# Substitutions in a nanobody against a Corynebacterium PIN family toxin

The target was the PIN family toxin component of a Corynebacterium toxin-antitoxin system.

Target sequence: MMYLLDANILMSAADSHYPIEVVPGFWREVLELLDSNQARIHRSVYDELVQYRQKWLYGWVKDNIHHAHILDLDKEQLIKLALVTEWVQHERQPPYRQENLSKFLSGADPQIIAAAMSIEAVIVTYEKGTSNPKSRKVKIPDVASHFGVSCMSPIDMFMKCKRVL

Starting nanobody, numbered sequentially along the chain: QVQLVESGGGLVQAGGSLRLSCAASGFTSRIRVAWWYRQAPGKEREWVAAILWSNGSTWYADSVKGRFTISRDNAKNTVYLQMNSLKPEDTAVYYCNVTVREPGGGYSDYWGQGTQVTVSA

Predicted complex (target, then binder):
Amino acid sequence: MMYLLDANILMSAADSHYPIEVVPGFWREVLELLDSNQARIHRSVYDELVQYRQKWLYGWVKDNIHHAHILDLDKEQLIKLALVTEWVQHERQPPYRQENLSKFLSGADPQIIAAAMSIEAVIVTYEKGTSNPKSRKVKIPDVASHFGVSCMSPIDMFMKCKRVL
Amino acid sequence: QVQLVESGGGLVQAGGSLRLSCAASGFTSRIRVAWWYRQAPGKEREWVAAILWSNGSTWYADSVKGRFTISRDNAKNTVYLQMNSLKPEDTAVYYCNVTVREPGGGYSDYWGQGTQVTVSA
């Protein structure tokens, strides 16, 4: 099973959930999954991480994330991205609110979903879907589910991989 | 069917610029992604740039980032490649490609005939 890591799991880990001085195991185990090719970071997520202004995370990403950990965009992913963007903009009912669409389409989220479709990966994110199928907010798990892509939390990923922090 | 015609290729000195055009005709309302590829003599065809038709988002191969710009004009069903700061290694036949959504589902790729770009030292 291949995991694609959303930017928010590393940002939230650095900011609050798993600071390196308290839970160094989180960072070690993420790297082991990346090194063993069980997880990947999409290029669009990498670009967000290196622009994130938290000094420690920037340094950690630069020191530890190598080219082999990064999933670069390809033709199949662009075709899937076209499916995702068409559905969220023009096909989903009820329509998403325009400001939510603009925000979703401007970031890495649609690219991560398209990549997960292309390589049959599970998205790892803290973002939670809504129970309301009529919601006007765009959430990664809800859009991913429409395209048959599963999402899980980092803890669920570690449990599935039998990893101990 | 979608038909693609490239134009704008030619001979240019290193450091110069060219603008390629790719005019699409046929069932163009179903275009979803447009690409530029290139193929140098004796090498495999490689991706250069891509644009998402719905919102204009663009992507580039590392070798051309900062020098090439893909764009499109939806009213004219035309894809462009602005090539600046050209180098001899950019010499290749450049191909336009579009991916369209078929009425029965699925996707098809359509290719242009290619246009030669030659960059002299």

All structures and binding outcomes here are computer predictions, and none was measured.

## D109Y

Asp109, in the binder's CDR3, formed a salt bridge with the target's Lys75. Replacing it with tyrosine was predicted to diminish binding greatly relative to the starting design. The variant could not be placed reliably on the target. A bulky, neutral ring cannot balance the charge of a lysine, so the missing salt bridge was a likely cause.

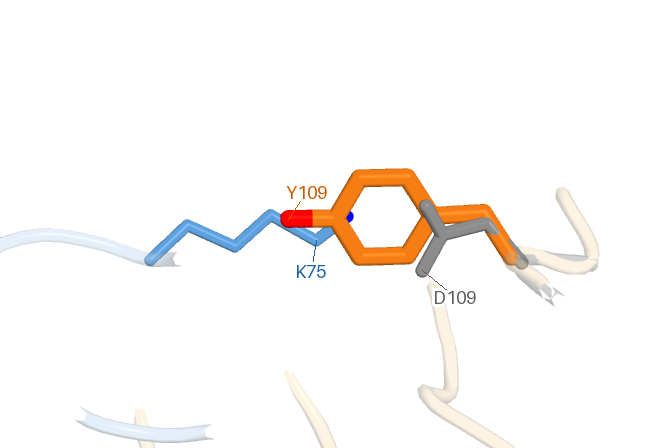
D109Y overlaid on the earlier pose near target Lys75, with the old side chain gray, the new one orange and target residues blue. Only one of the repeated predictions is pictured each time, with dashes for its possible hydrogen bonds; some don't hold up in repeat predictions, and the text doesn't count them.

## D109Q

The same aspartate, the partner of target Lys75, became glutamine. This variant ranked far lower than the starting design, and its binding mode was uncertain. Glutamine is smaller than tyrosine and can form hydrogen bonds, but it too is uncharged. Together, the two substitutions suggested that the negative charge itself mattered here.

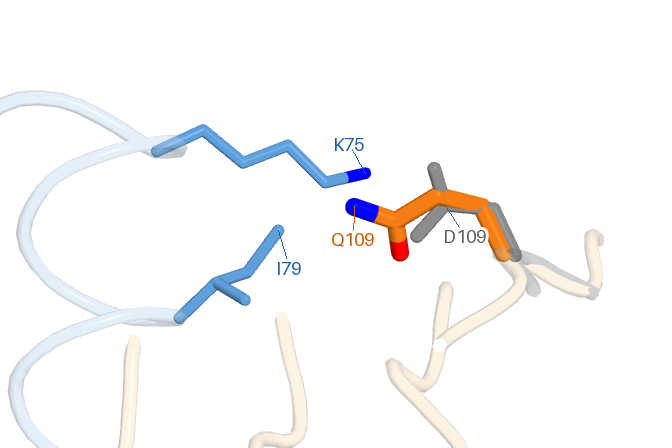
D109Q overlaid on the earlier pose, with target Lys75 and Ile79.

## A50P

Ala50, in the binder's CDR2, only grazed target Leu78. Proline in its place was favored by the calculation, and the variant became the running best. The proline ring sat against Leu78. Its extra nonpolar carbons probably filled a small gap, and its restricted backbone may also have steadied this part of the binder.

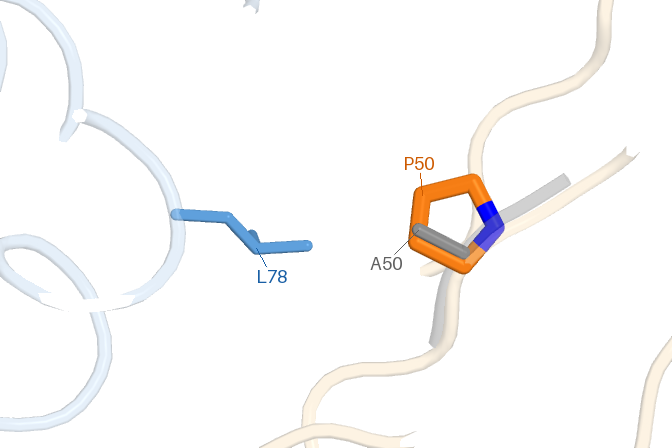
A50P beside target Leu78.

## W35T, L52F and N97F

In the binder, Trp35 of CDR1 lay against target Lys75 and Leu78, Leu52 of CDR2 touched target Leu81 and Ala82, and Asn97 of CDR3 hydrogen-bonded to Lys75. The triple variant was far inferior to the running best by the score, and no dependable complex emerged. Threonine may have left a hollow, while the phenylalanines added bulk and removed a polar partner for the lysine. Their separate effects could not be distinguished.

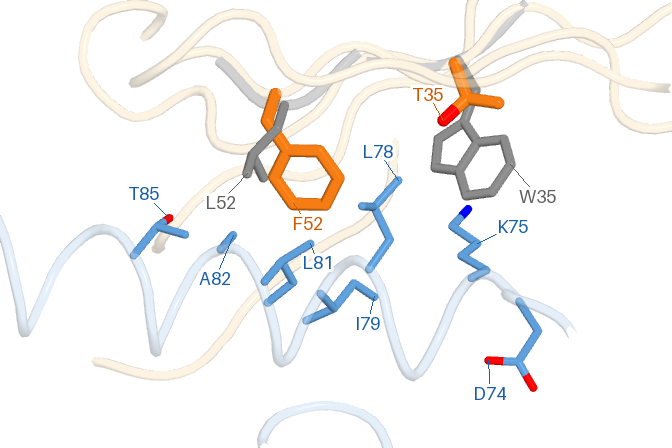
L52F and W35T overlaid on the earlier pose, with target residues including Lys75, Leu78, Leu81 and Ala82.

## P50Y, L52Q and Y107R

Binder Pro50 contacted target Leu78, Leu52 contacted target Leu81 and Ala82, and Tyr107 in CDR3 rested on target Ile79. Changing all three ranked much worse than the running best and left the binder's placement unresolved. Each new side chain was larger or more polar than the old one, plausibly a poor match for this nonpolar helical surface, though no single substitution could be blamed.

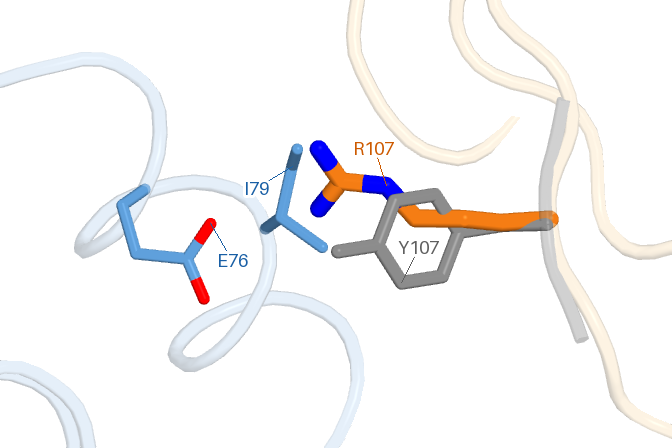
Y107R overlaid on the earlier pose, with target Glu76 and Ile79.

## W59L

Trp59, in the binder's CDR2, spanned the target's loop residue Leu73 and its helical residues Leu78, Leu81 and Gln111. Leucine here was predicted to diminish binding sharply, and the model found no convincing arrangement for the complex. Leucine is also hydrophobic, but it probably could not cover the area reached by the broad indole ring.

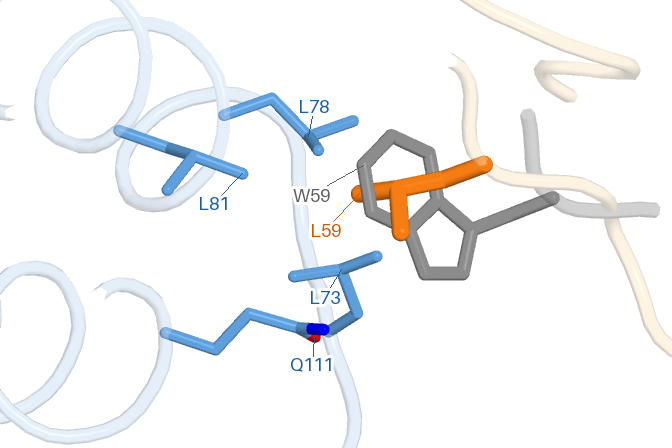
W59L with target Leu73, Leu78, Leu81 and Gln111.

## R30S, V33R and R101D

In the binder's CDR1, Arg30 had no lasting contact with the target, while Val33 touched target Leu78. Arg101 in CDR3 formed a salt bridge with target Glu91. The calculation strongly disfavored the combined substitutions and gave no trustworthy pose. Arg33 would bring a long, charged side chain to a nonpolar contact, and Asp101 could repel Glu91. Either might have contributed, and an effect of Ser30 could not be excluded.

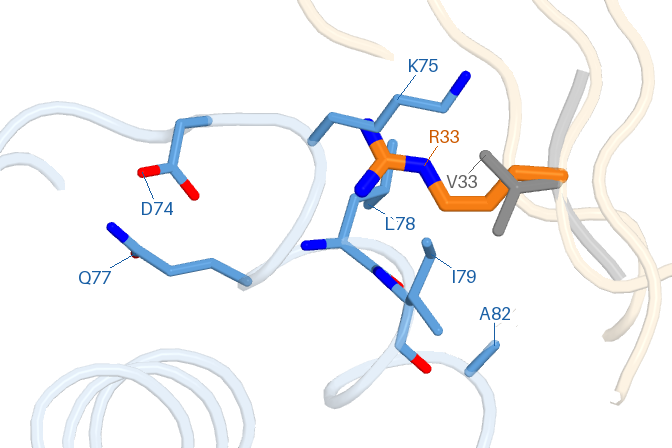
V33R overlaid on the earlier pose, with target residues including Lys75, Leu78 and Ile79.

## S29G, P50A and S54G

Binder Ser29, in CDR1, made no regular target contact. In CDR2, Pro50 lay against target Leu78 and Ser54 hydrogen-bonded to target Thr85. This variant ranked lower than the running best. Neither glycine engaged the target, so the hydrogen bond was gone, and Ala50 only brushed Leu78. The earlier comparison of alanine with proline suggested that the reversion explained at least part of the decline.

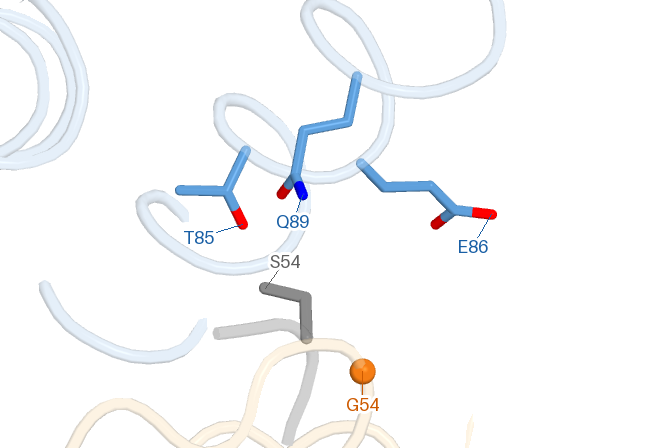
S54G with target Thr85, Glu86 and Gln89.

## R101L

Binder Arg101, the CDR3 partner of target Glu91, was changed by itself to leucine. The substitution was predicted to boost binding, and the new running best carried both A50P and R101L. Leu101 made no persistent target contact, so the contacts did not explain the gain. Unlike the salt bridge to target Lys75, the one to Glu91 appeared dispensable.

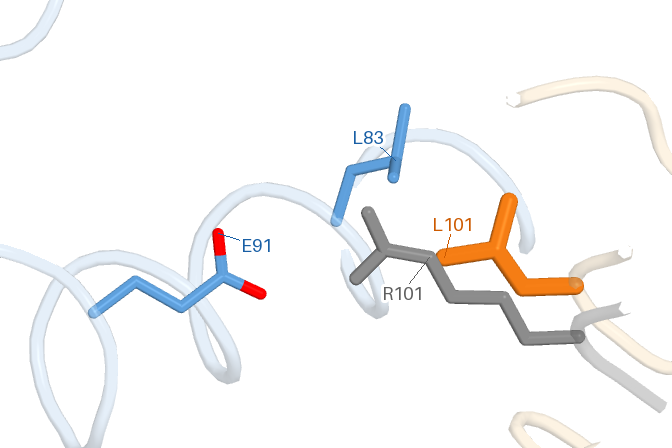
R101L with target Leu83 and Glu91.

## W59L with Leu101 present

In the updated binder, Trp59 still reached target Leu73, Leu78, Leu81 and Gln111. Exchanging it for leucine ranked far worse than the running best. Leu59 kept only the contact with Leu73, and binder Asn97 lost its hydrogen bond to target Lys75. This suggested that the large ring both covered a nonpolar patch and helped position the rest of the binder.

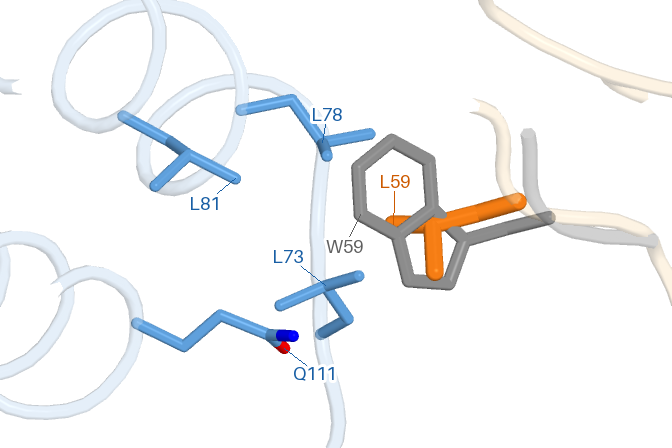
W59L among target Leu73, Leu78, Leu81 and Gln111.

## P50Y

Binder Pro50, which sat against target Leu78, became tyrosine with no accompanying change. By the score, the variant was greatly inferior, and it had no well-defined position on the target. With proline preferred over both alanine and tyrosine, the site seemed to have room for a compact ring but not a large aromatic one.

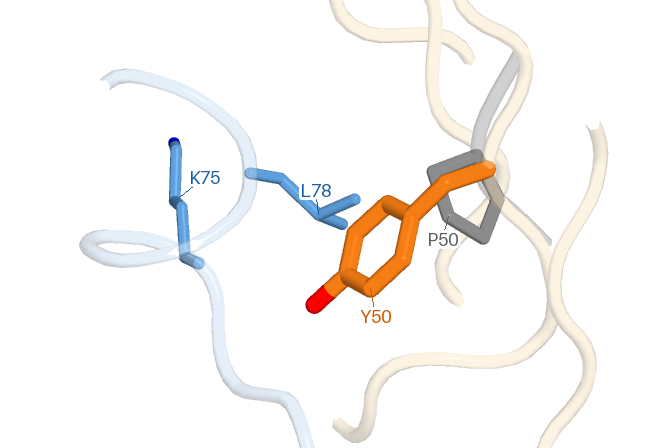
P50Y with target Lys75 and Leu78.

## Y107D

Tyr107, in the binder's CDR3, leaned on target Ile79. Aspartate there ranked about level with the running best and was not kept. Asp107 hardly reached Ile79, but binder Arg32 in CDR1 gained a contact with target Leu83 and a salt bridge with target Glu86. These gains may have offset the loss of the aromatic contact.

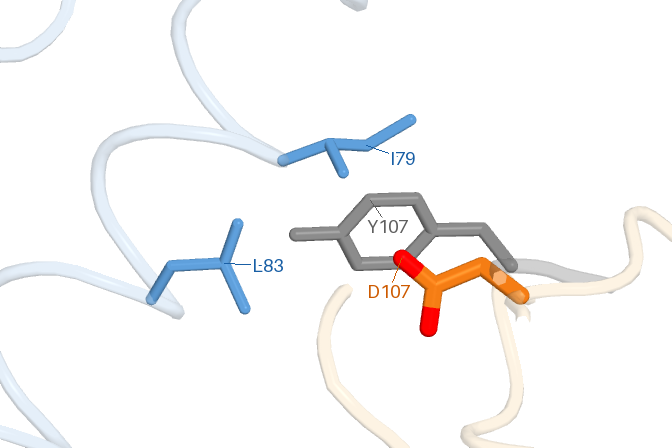
Y107D with target Ile79 and Leu83.

## W35R

Binder Trp35 lay against target Lys75 and Leu78. Arginine at this position was disfavored by the calculation. The binder adopted a different pose, in which Arg35 formed a salt bridge with target Glu76 and touched Ile79, but also came near the like charge of Lys80. A positive side chain probably suited the original site beside Lys75 poorly, and the new salt bridge did not appear to compensate.

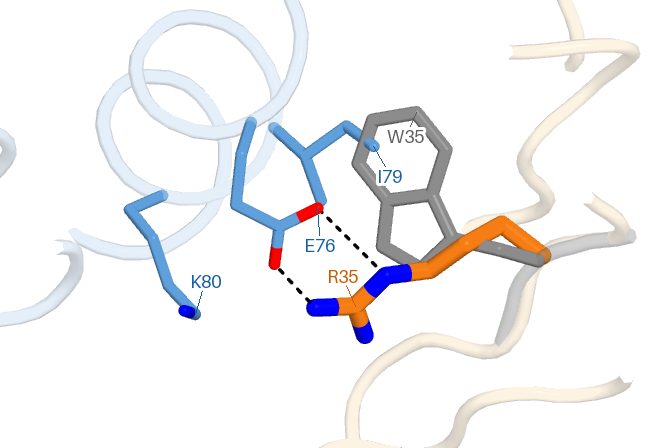
W35R with the old binder overlaid on the new pose, showing target Glu76, Ile79 and Lys80.

## G106E

Gly106, in the binder's CDR3, had no consistent contact with the target. Glutamate left predicted binding essentially unchanged, and the running best stood. Glu106 found no partner on the target either, which fitted a position exposed to solvent and able to tolerate a charge.

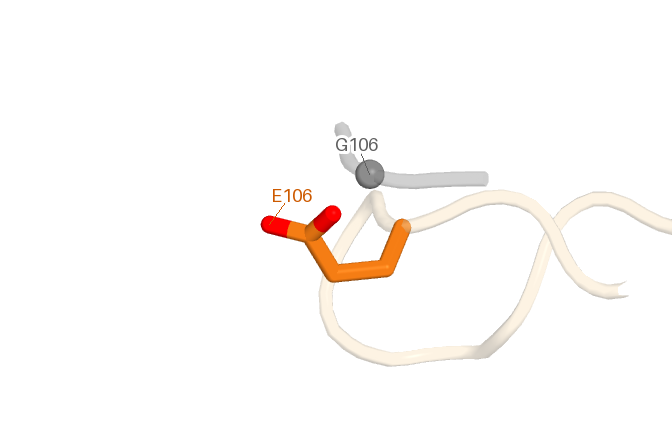
G106E, with no target residue close enough to be drawn.

## N97W, T99V and Y107D

In the binder's CDR3, Asn97 hydrogen-bonded to target Lys75, while Thr99 and Tyr107 both touched target Ile79. The triple variant ranked far lower than the running best. Trp97 lay against Lys75 without the hydrogen bond, Val99 stayed on Ile79, and Asp107 only skimmed it. Binder Arg32 again paired with target Glu86.

Y107D alone had made little difference, and valine is close to threonine in shape. Replacing the lysine's small polar partner with a bulky ring was therefore the likeliest cause, although N97W was not tested alone.

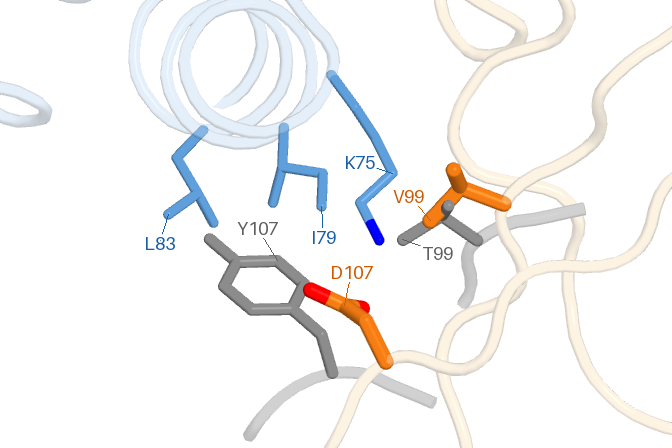
T99V and Y107D with target Lys75, Ile79 and Leu83.

## W59L, N97W and L101R

Binder Trp59 covered target Leu73, Leu78, Leu81 and Gln111, Asn97 hydrogen-bonded to target Lys75, and Leu101 had no stable contact. Together, the substitutions were predicted to diminish binding severely, and the complex could not be modelled with assurance. W59L had caused a large drop by itself, and arginine had already ranked below leucine at position 101, so the result said little about Trp97.

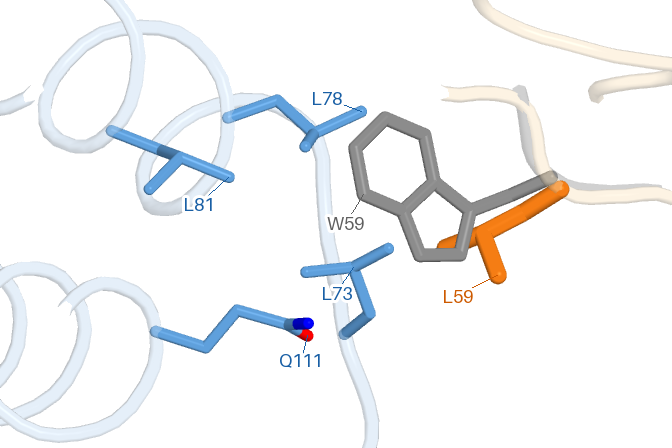
W59L overlaid on the earlier pose, with target Leu73, Leu78, Leu81 and Gln111.

## W35L, G106E and Y107D

Binder Trp35 touched target Lys75 and Leu78, Gly106 stood clear of the target, and Tyr107 touched target Ile79. This combination was superior by the score and became the running best, with all three substitutions carried forward. Leu35 kept the contact with Lys75 but not Leu78. Glu106 stayed free, Asp107 was at the margin of Ile79, and binder Arg32 gained its salt bridge with target Glu86.

Each acidic substitution had made little difference alone, which hinted that the smaller nonpolar residue at position 35 fitted better. However, W35L was not isolated, and the gain may have required the combination.

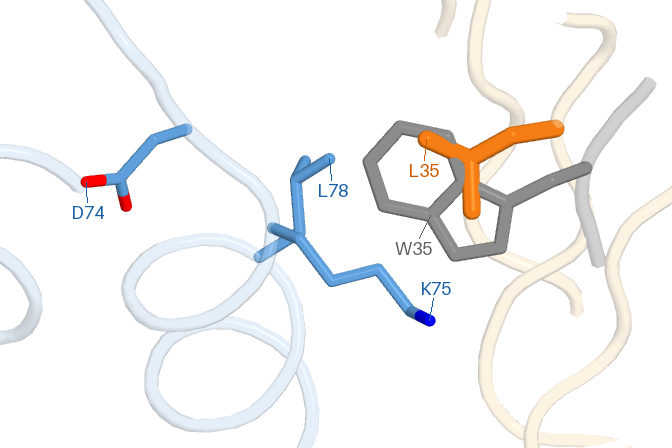
W35L with target Asp74, Lys75 and Leu78.

## S57Y, W59L and L101R

Neither Ser57, in the binder's CDR2, nor Leu101 regularly touched the target, whereas Trp59 met target Leu73, Leu78, Leu81 and Gln111. The variant ranked worse than the running best. Tyr57 lay against target Leu81, Thr85 and Leu105 and hydrogen-bonded to the backbone of Leu105. Leu59 retained only Leu81 and Gln111, and Arg101 found no partner.

Elsewhere, binder Leu35 and Leu52 reached target Leu78, and Asn55 hydrogen-bonded to target Thr85. However, binder Arg32 lost target Ala82 and Glu86, and Thr99 lost target Ile79. The tyrosine may have partly made up for the missing tryptophan, but the new contacts apparently did not outweigh the losses.

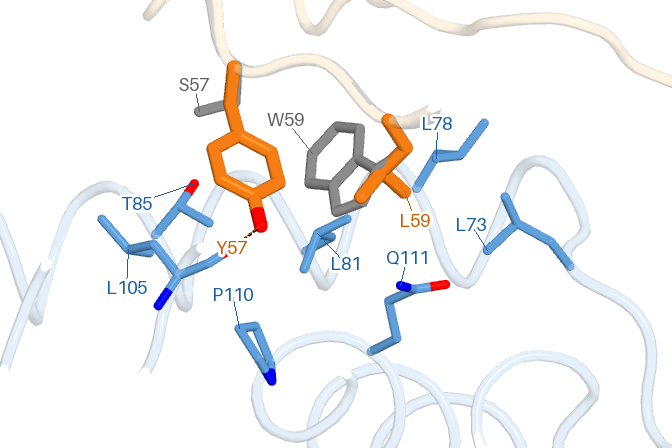
W59L and S57Y with the old binder overlaid on the new pose, showing target residues including Leu78, Leu81, Thr85 and Leu105.

## The final design and what the target wants

The best design overall carried W35L, A50P, R101L, G106E and Y107D. It ranked far higher than the starting nanobody, and its interface was predicted with confidence.

Final sequence: QVQLVESGGGLVQAGGSLRLSCAASGFTSRIRVALWYRQAPGKEREWVAPILWSNGSTWYADSVKGRFTISRDNAKNTVYLQMNSLKPEDTAVYYCNVTVLEPGGEDSDYWGQGTQVTVSA

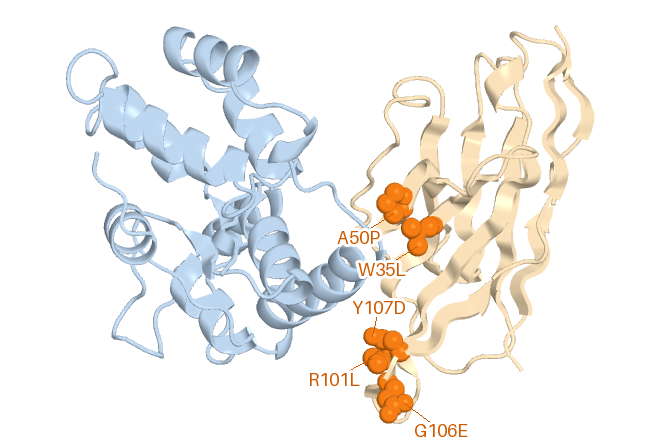
The final complex, with the target pale blue, the binder pale orange and side chains that differ from the start as orange spheres.

The predictions favored nonpolar cover for the target's helical face around Leu78, Leu81 and Ala82, and for the neighboring Leu73. On the binder, this meant a broad tryptophan at position 59 and a compact proline at position 50, with Val33, Leu52 and framework Trp47 completing the patch. Binder Thr99 covered target Ile79.

Target Lys75 was best served by a negative charge at binder position 109, with Asn97 as a hydrogen-bond partner and nonpolar Leu35 alongside. Binder Arg32 touched target Ala82 and paired with Glu86, though its value was never tested directly. Binder positions 106 and 107 tolerated acids, and position 101 did better with leucine than with arginine.

The calculations argued against neutralizing binder Asp109, shrinking Trp59 to leucine, crowding position 50 or placing a positive charge at position 35. Aromatic residues at position 97 also fared poorly, though only in combinations. An added salt bridge or extra contact did not by itself improve predicted binding, and the best designs preserved both the nonpolar patch and the polar partners of target Lys75.